Binding RimI with a helical minibinder

The target is RimI from Thermoactinomycetaceae, an enzyme that acetylates ribosomal protein S18. The site is the face of a helix, together with neighbouring strand and loop residues.

Target sequence: MEYIFRTIKPSDAPLLQEFLYLAIYVPEGEQPPAREIVERPELSRYLENWGQPGDIGFIAELRKNSQPIGAAWFRQFSKEKPGYGFVAENIPELSIAVLPEYRRQGLGRDLLTRLIHQARLEGFPGLSLSVSKQNPAIRLYERLDFKPVRDLGDTQVMQRVF

Starting binder, 78 residues: NKVILSEEARQDKIKVVEDVFGEFAEEAKFDPEQIKTVEKMLKKFKKLKEKDEMEELFGKMEFKMIEFARENEEKARQ

This is the structural model for those sequences.
């Protein structure tokens, strides 16, 4: 499978909304939420008005047809309007999604690696995320040196310090 | 709209790229030809002073390194 990464632009907002929906973990056997859930303020803040200072992300596209197959991005939040994985205003919180057909083929690792290296280049001291404890992606985050820093019950906040 | 980095900011970015490249190449067990390819790109990176050009080249270097890592993983599975 050959793919390339490109930088997320403000014009990608509809595509980002699709990937944000896919980033919601749905346990096996449970009904996925309505698509409109990503319009709720607590979720829309992950992508709304994309292009603010500190907004950085990448879309993976198949080389053969430019089909988007995954995305990873981060954004800085505030104490007043936090994300679920908020640690501090200077620690961006990341989101990642890969289309189901392309999972477990190394794309998620490649996207996260690219995002982590960009965060280091920008001078951020770390990255954070929120993840369901049932989500198998936790193993990937652990391999990329993310560690749990807050237990929220069914979910946890993880952070990598650079 | 060109942004020319100060020498201090430029050297800070160069150090980060050197660290990122070295860590990745070691972890993914790059062979001498792969190292030579990335070292050529790093030399080019070190000559740049404009922020957007540096960021563009960093992205190309990163993608090349990911391609090498995938090639090495494929060889190791055989």
């Amino acid at each position: 499978m050959e793919y390339i990464f490109r930088t997320i632009k403000p014009s990608d907002a509809p595509l980002l909304q699709e990937f944000l929906y896919l980033a919601i973990y749905v346990p096996e056997g449970e009904q996925p939420p309505a698509r409109e859930i990503v319009e709720r303020p607590e979720l829309s803040r992950y992508l709304e008005n994309w292009g603010q200072p500190g907004d950085i992300g990448f879309i993976a596209e198949l080389r053969k047809n430019s089909q988007p197959i995954g995305a990873a991005w981060f954004r800085q939040f505030s104490k007043e309007k936090p994300g679920y994985g908020f640690v501090a205003e200077n620690i961006p919180e990341l989101s990642i999604a890969v289309l189901p057909e392309y999972r477990r083929q190394g794309l998620g690792r490649d996207l996260l690696t690219r995002l982590i290296h960009q965060a280091r280049l920008e001078g951020f001291p770390g990255l954070s995320l929120s993840v369901s404890k049932q989500n198998p992606a936790i193993r990937l985050y652990e391999r990329l040196d993310f560690k749990p820093v807050r237990d929220l019950g069914d979910t946890q906040v993880m952070q990598r310090v650079f | 709209n060109k942004v020319i980095l100060s020498e201090e900011a430029r050297q800070d970015k160069i150090k980060v790229v050197e660290d990122v490249f070295g860590e990745f190449a070691e972890e993914a067990k790059f062979d001498p030809e792969q190292i030579k390819t990335v070292e050529k790109m790093l030399k080019k990176f070190k000559k740049l002073k404009e922020k957007d050009e540096m960021e563009e080249l960093f992205g190309k270097m990163e993608f090349k390194m990911i391609e090498f890592a995938r090639e090495n993983e494929e060889k190791a599975r055989q």

The target helix presents Arg109, Asp110, Thr113, Arg114, His117, Gln118, Arg120, Leu121 and Glu122, with Tyr3 and Phe5 on a nearby strand. The binder meets this surface with its first and third helices. All structures and outcomes here are computational predictions, not experimental measurements. Each design is made from, and compared with, the best so far, called the baseline.

Q: If the baseline acquires E62P and E67N, which way does predicted binding move?

A: Sharply downward. In the baseline, binder Glu62 on helix 3 lies against target Arg114 and hydrogen-bonds to His117, while binder Glu67 only grazes target Arg63. The variant cannot be placed reliably on the target. Proline lacks the backbone hydrogen that a helix uses, making it the likelier culprit, although the edits are not separated.

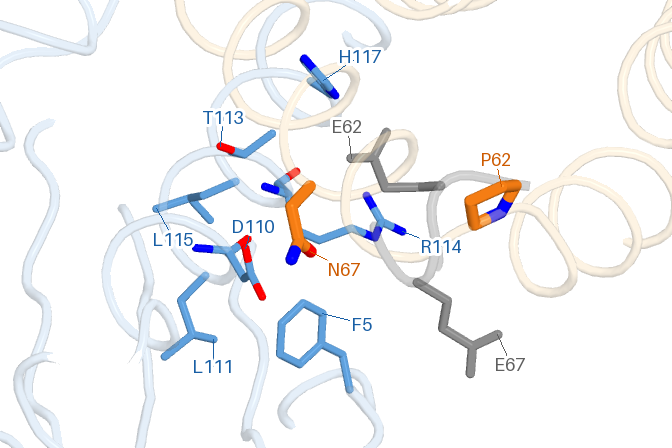
E62P and E67N, overlaid on the baseline pose near target Arg114 and His117, with old side chains gray, new ones orange and target residues blue. Dashes in these pictures mark polar contacts in a single prediction; some don't hold up in repeat predictions, and the text doesn't count them.

Q: Is the design with E55I and I66V predicted to outperform the baseline?

A: No, they perform about alike. On binder helix 3, Ile55 removes a negative charge from beside target Glu122 but makes little contact of its own. Binder Val66 rests on target Asp110 as isoleucine does. Neither edit is kept.

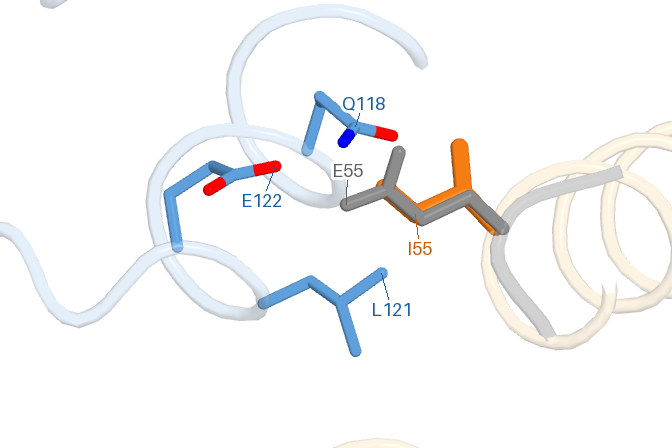
E55I beside target Gln118, Leu121 and Glu122.

Q: What is the computed binding consequence of I66Y with E67Q?

A: Greatly reduced binding. Binder Tyr66 reaches target Thr113 as well as Asp110, and binder Gln67 makes no lasting contact. Elsewhere, binder Glu62 gains a salt bridge to target Arg114, but binder Phe63 and Arg70 lose their packing against target Tyr3. The bulky tyrosine may unsettle its neighbours.

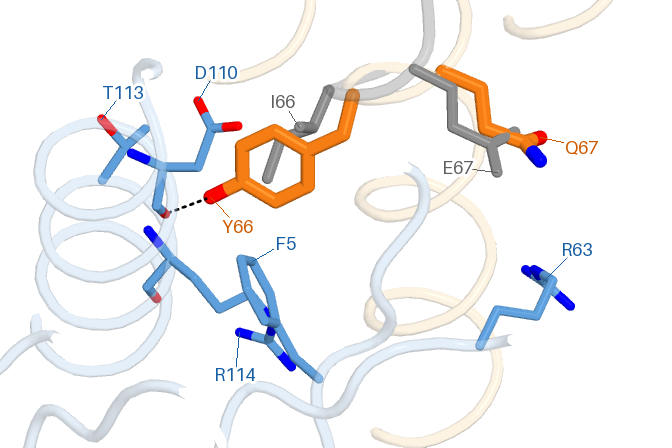
I66Y and E67Q with target Phe5, Arg63, Asp110, Thr113 and Arg114.

Q: Suppose the baseline takes on F63W. Where would binding be expected to go?

A: Downward, most likely. Binder Phe63, on helix 3, sits against target Tyr3 and Ile4. Tryptophan keeps both and adds target Phe5, so the contacts alone do not explain the decline. Touching more of the target need not mean fitting it better.

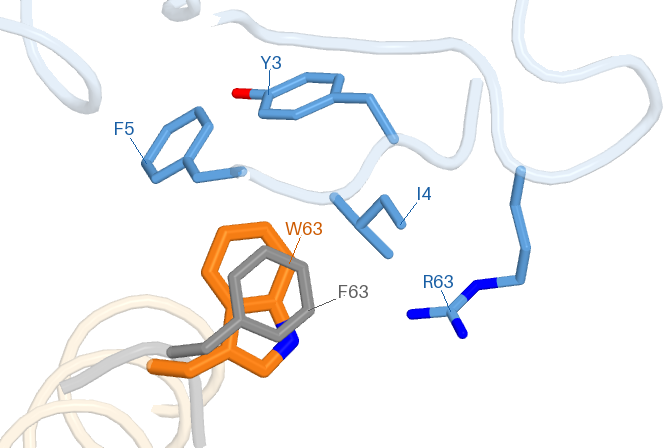
F63W beside target Tyr3, Ile4, Phe5 and Arg63.

Q: Does the D12K design outperform the baseline in modelled binding?

A: Yes, it outperforms. Neither aspartate nor lysine at this helix 1 position holds a steady contact with the target, so no direct interaction accounts for the gain. The reversal might act through overall charge or the binder's own stability. D12K joins the baseline.

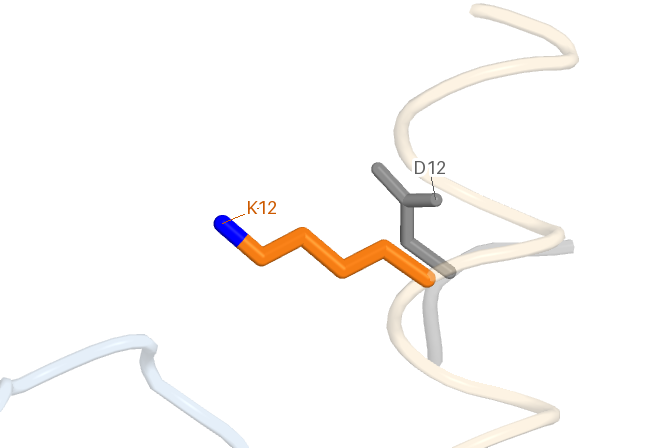
D12K on the binder, with no target residue close enough to draw.

Q: How does K13M affect predicted binding?

A: It greatly reduces it. Binder Lys13, on helix 1, leans on target Leu121 and hydrogen-bonds to its backbone. Methionine preserves the nonpolar contact, but its side chain cannot donate that bond. Since this edit stands alone, it suggests that the lysine's charged tip matters.

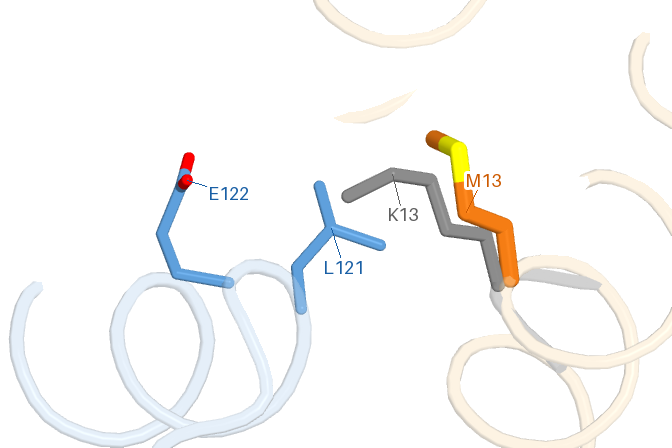
K13M next to target Leu121 and Glu122.

Q: If E62V and F63D enter the baseline, in which direction does computed binding move?

A: Upward. Binder Val62 gives up the hydrogen bond to target His117 but still nestles against that residue and Arg114. Binder Asp63 trades contact with target Ile4 for a salt bridge to Arg114, and binder Ile66 now reaches target Thr113. A small nonpolar residue beside an acid plausibly suits arginine's long stem and charged tip, though neither edit can be credited alone. Both are carried forward.

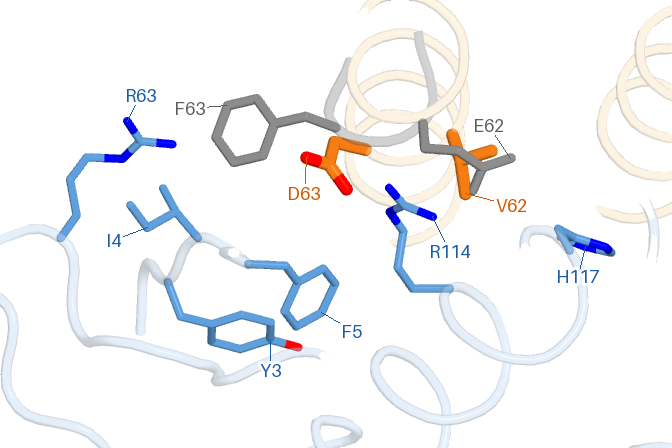
E62V and F63D with target Tyr3, Ile4, Phe5, Arg114 and His117.

Q: Is the design with E23Y and V62Q expected to bind better than the baseline?

A: No, it underperforms by a wide margin. Binder Glu23, on helix 1, pairs with target Arg120, whereas tyrosine lies against target His117 and leaves the arginine to binder Asp19. Binder Gln62 keeps valine's partners, yet binder Asp63 loses its bridge to target Arg114 and binder Ile66 leaves target Thr113. Either edit could contribute.

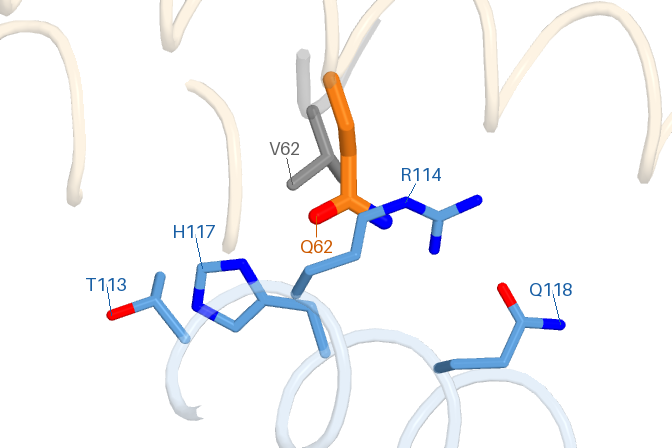
V62Q among target Thr113, Arg114, His117 and Gln118.

Q: What does F58R mean for modelled binding?

A: Much weaker binding is predicted. Binder Phe58, on helix 3, lays its ring against target His117 and Leu121. With arginine there, no dependable bound arrangement emerges. A flexible, charged side chain is probably a poor substitute on this largely nonpolar patch.

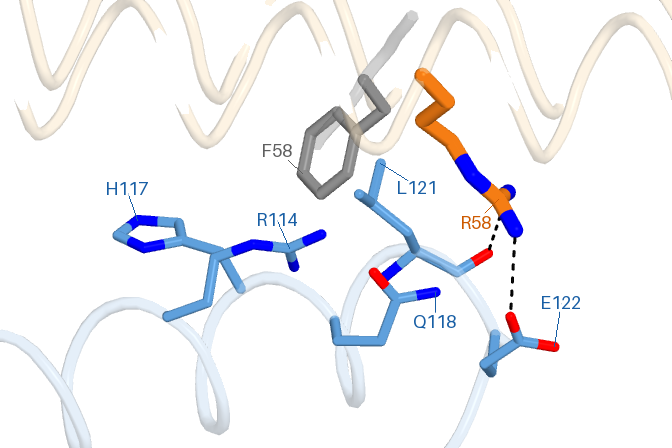
F58R near target Arg114, His117, Gln118, Leu121 and Glu122.

Q: Were the baseline to acquire E23D and F58D, which way would predicted binding shift?

A: Steeply downward. The edits shorten the binder acid that pairs with target Arg120 and replace the ring covering target His117 and Leu121 with a charge. The variant's placement is too uncertain to assign contacts. Losing the ring may be enough, given F58R, but the shorter acid could also matter.

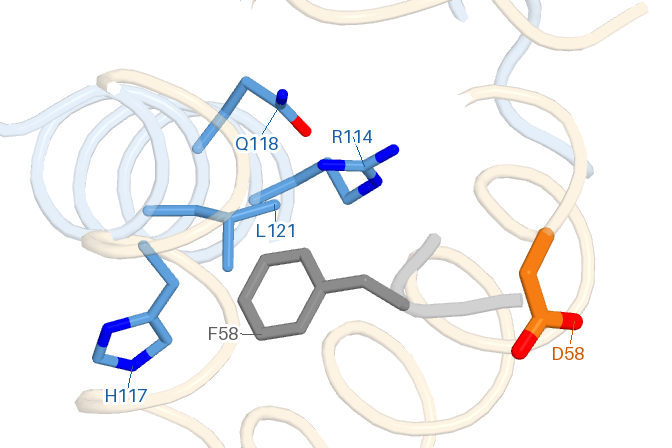
F58D, overlaid on the baseline pose, near target Arg114, His117, Gln118 and Leu121.

Q: Does the design with E55Q and D63L surpass the baseline in computed binding?

A: No, the two are roughly level. Binder Gln55 removes the like charge near target Glu122 and hydrogen-bonds to Gln118. Binder Leu63 exchanges the bridge to target Arg114 for packing against Ile4 and Phe5, while binder Glu67 pairs with target Arg63. Gains and losses may cancel, and the baseline stays.

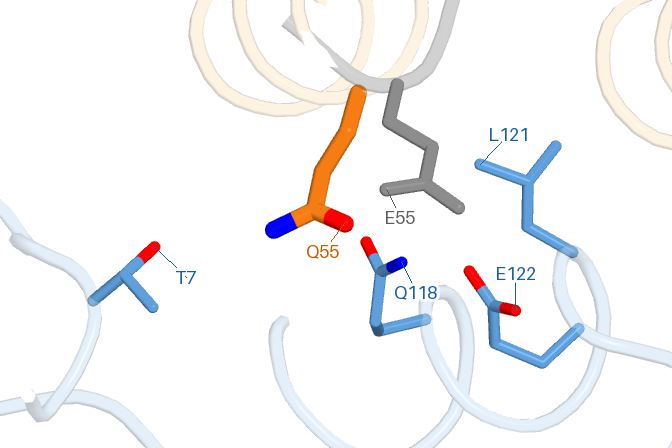
E55Q with target Thr7, Gln118, Leu121 and Glu122.

Q: What is the expected binding consequence of F58S?

A: Greatly reduced binding. Binder Ser58 only brushes target Leu121 and no longer covers His117. Serine is uncharged, so the trouble at this position seems to go beyond adding a charge: all the replacements remove a large hydrophobic ring.

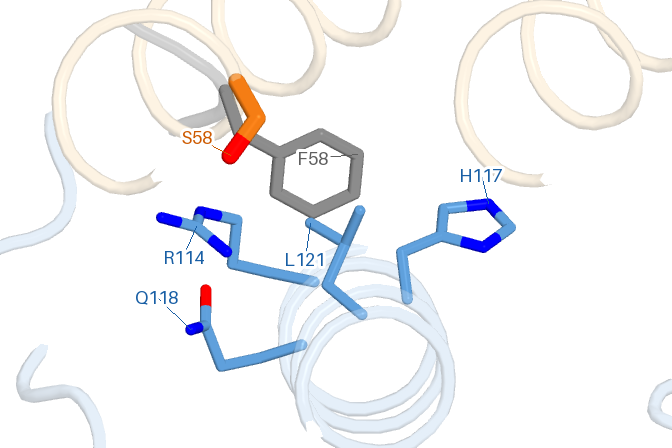
F58S facing target Arg114, His117, Gln118 and Leu121.

Q: If the baseline receives D19K and D63T, where does modelled binding go?

A: Probably nowhere; it stays flat. On helix 1, binder Lys19 puts a positive charge near target Arg120, which aspartate only skims. Binder Thr63 loses the bridge to target Arg114 and scarcely reaches Phe5. Elsewhere, binder Val20 gains contact with target Arg120 and binder Arg70 with target Gly106, while binder Val16 leaves target Leu121. The lost bridge appears replaceable, but neither edit is kept.

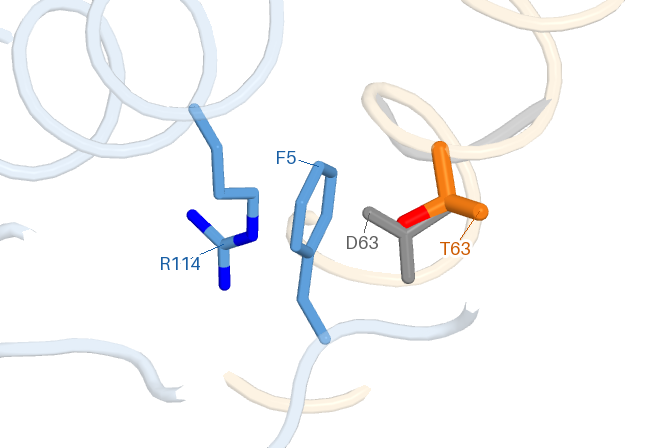
D63T near target Phe5 and Arg114.

Q: Is the design with V62Q and R70I predicted to outperform the baseline?

A: No, it underperforms. Binder Arg70, on helix 3, hydrogen-bonds to target Tyr3 and forms a salt bridge with Asp110; isoleucine retains only packing against the tyrosine. Binder Gln62 adds a hydrogen bond to target His117, but binder Asp63 loses its bridge, and binder Ile66 shifts from target Asp110 and Thr113 to Phe5. Losing arginine's polar contacts is a plausible cause, though glutamine may share responsibility.

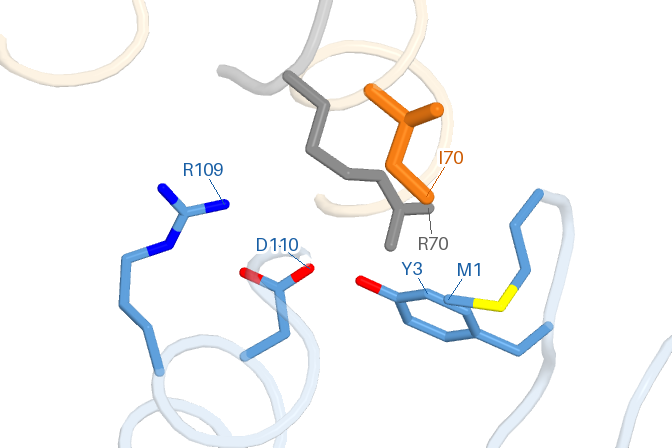
R70I beside target Met1, Tyr3, Arg109 and Asp110.

Q: How do Q34E and K40E together affect predicted binding?

A: They leave it essentially unaltered. Both positions lie on binder helix 2 and have no persistent contact with the target before or after, which probably explains why the added negative charge is tolerated. The baseline is unchanged.

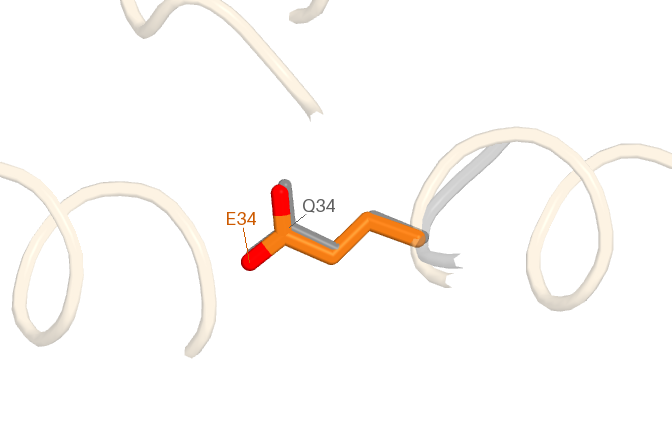
Q34E on the binder, with no target residue near enough to show.

Q: Suppose the baseline acquires D19L and G59D. Which way would binding be expected to move?

A: Far downward. Binder Leu19, like the aspartate it replaces, hardly meets target Arg120. On helix 3, binder Asp59 turns a glancing contact with target Arg114 into packing and a salt bridge. These contacts do not explain the loss. Glycine may leave room that the interface needs, but its edit is not tested alone.

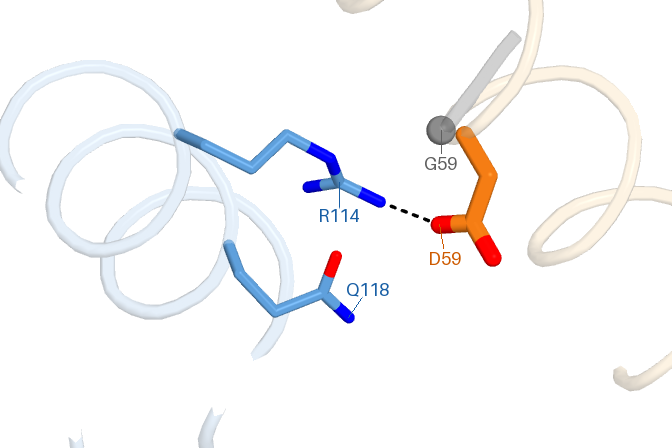
G59D next to target Arg114 and Gln118.

Q: Does the design with V17A and E55R outperform the baseline in modelled binding?

A: Yes, it does. Binder Glu55 holds a like charge near target Glu122, and arginine turns that apparent repulsion into a salt bridge. On helix 1, binder Ala17 gives up valine's faint contact with target Leu121. The new charge pair is the more obvious explanation, though the edits are not separated. Both enter the baseline.

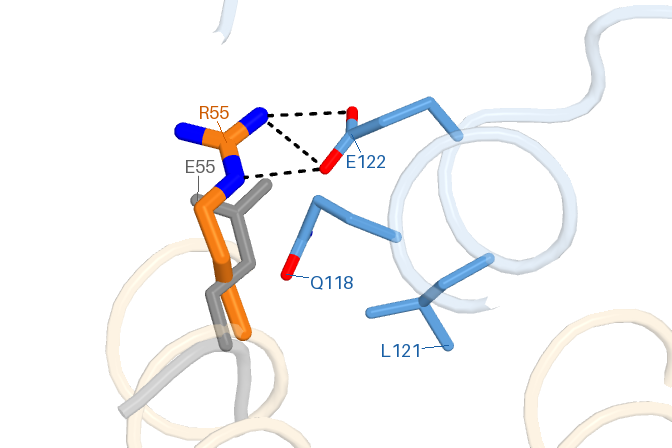
E55R beside target Gln118, Leu121 and Glu122.

Q: What is the computed binding consequence of R55E with R70M?

A: Reduced binding. Binder Glu55 again faces target Glu122 with a like charge. Binder Met70 still touches target Tyr3, but loses the hydrogen bonds to that residue and the Gln105 backbone, along with the bridge to Asp110. Removing a positive charge from near target Arg109 apparently does not compensate. Both edits may cost something, and neither is kept.

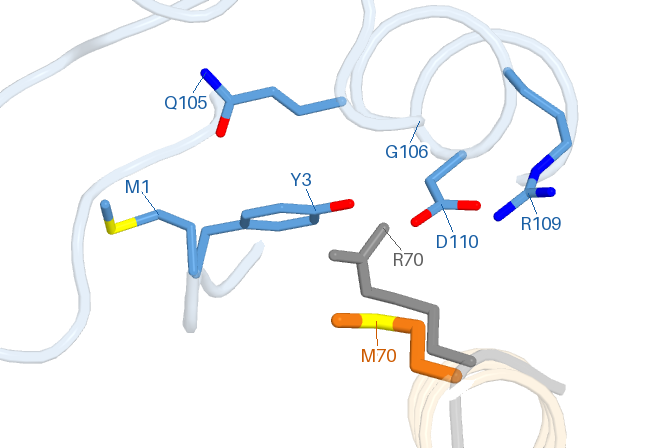
R70M with target Tyr3, Gln105, Arg109 and Asp110.

The best design overall carries D12K, V17A, E55R, E62V and F63D. It is predicted to bind far better than the start, and its interface is modelled with confidence.

Final sequence: NKVILSEEARQKKIKVAEDVFGEFAEEAKFDPEQIKTVEKMLKKFKKLKEKDEMRELFGKMVDKMIEFARENEEKARQ

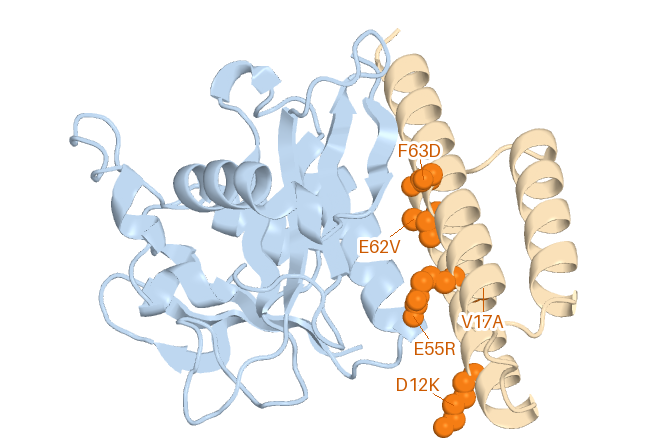
The whole final complex, with the target pale blue, the binder pale orange and side chains that differ from the start as orange spheres.

The predictions favor a binder that covers target His117 and Leu121 with nonpolar side chains. Binder Phe58 has the clearest support, and Val16, Val20 and Phe24 accompany it, though they are never varied. Binder position 13 favors lysine, which can both pack against target Leu121 and bond to its backbone. Modest nonpolar residues suit the middle of binder helix 3: valine at 62, and isoleucine or valine at 66.

Around this centre, the predictions favor complementary charges: binder Glu23 for target Arg120, binder Arg55 for target Glu122, and binder Arg70 for target Asp110, although the evidence comes from paired edits. Binder Glu73 also pairs with target Arg109 but is untested. Binder position 63 accepts aspartate, leucine or threonine in the combinations tried, and Lys12 is favored without any steady contact.

On the binder, the predictions argue against replacing Phe58 with small or charged residues, removing the polar tip of Lys13, or placing tryptophan at 63. With less certainty about individual blame, they also disfavor proline or glutamine at 62, tyrosine at 66, aspartate at 59, and giving up Glu23 or Arg70.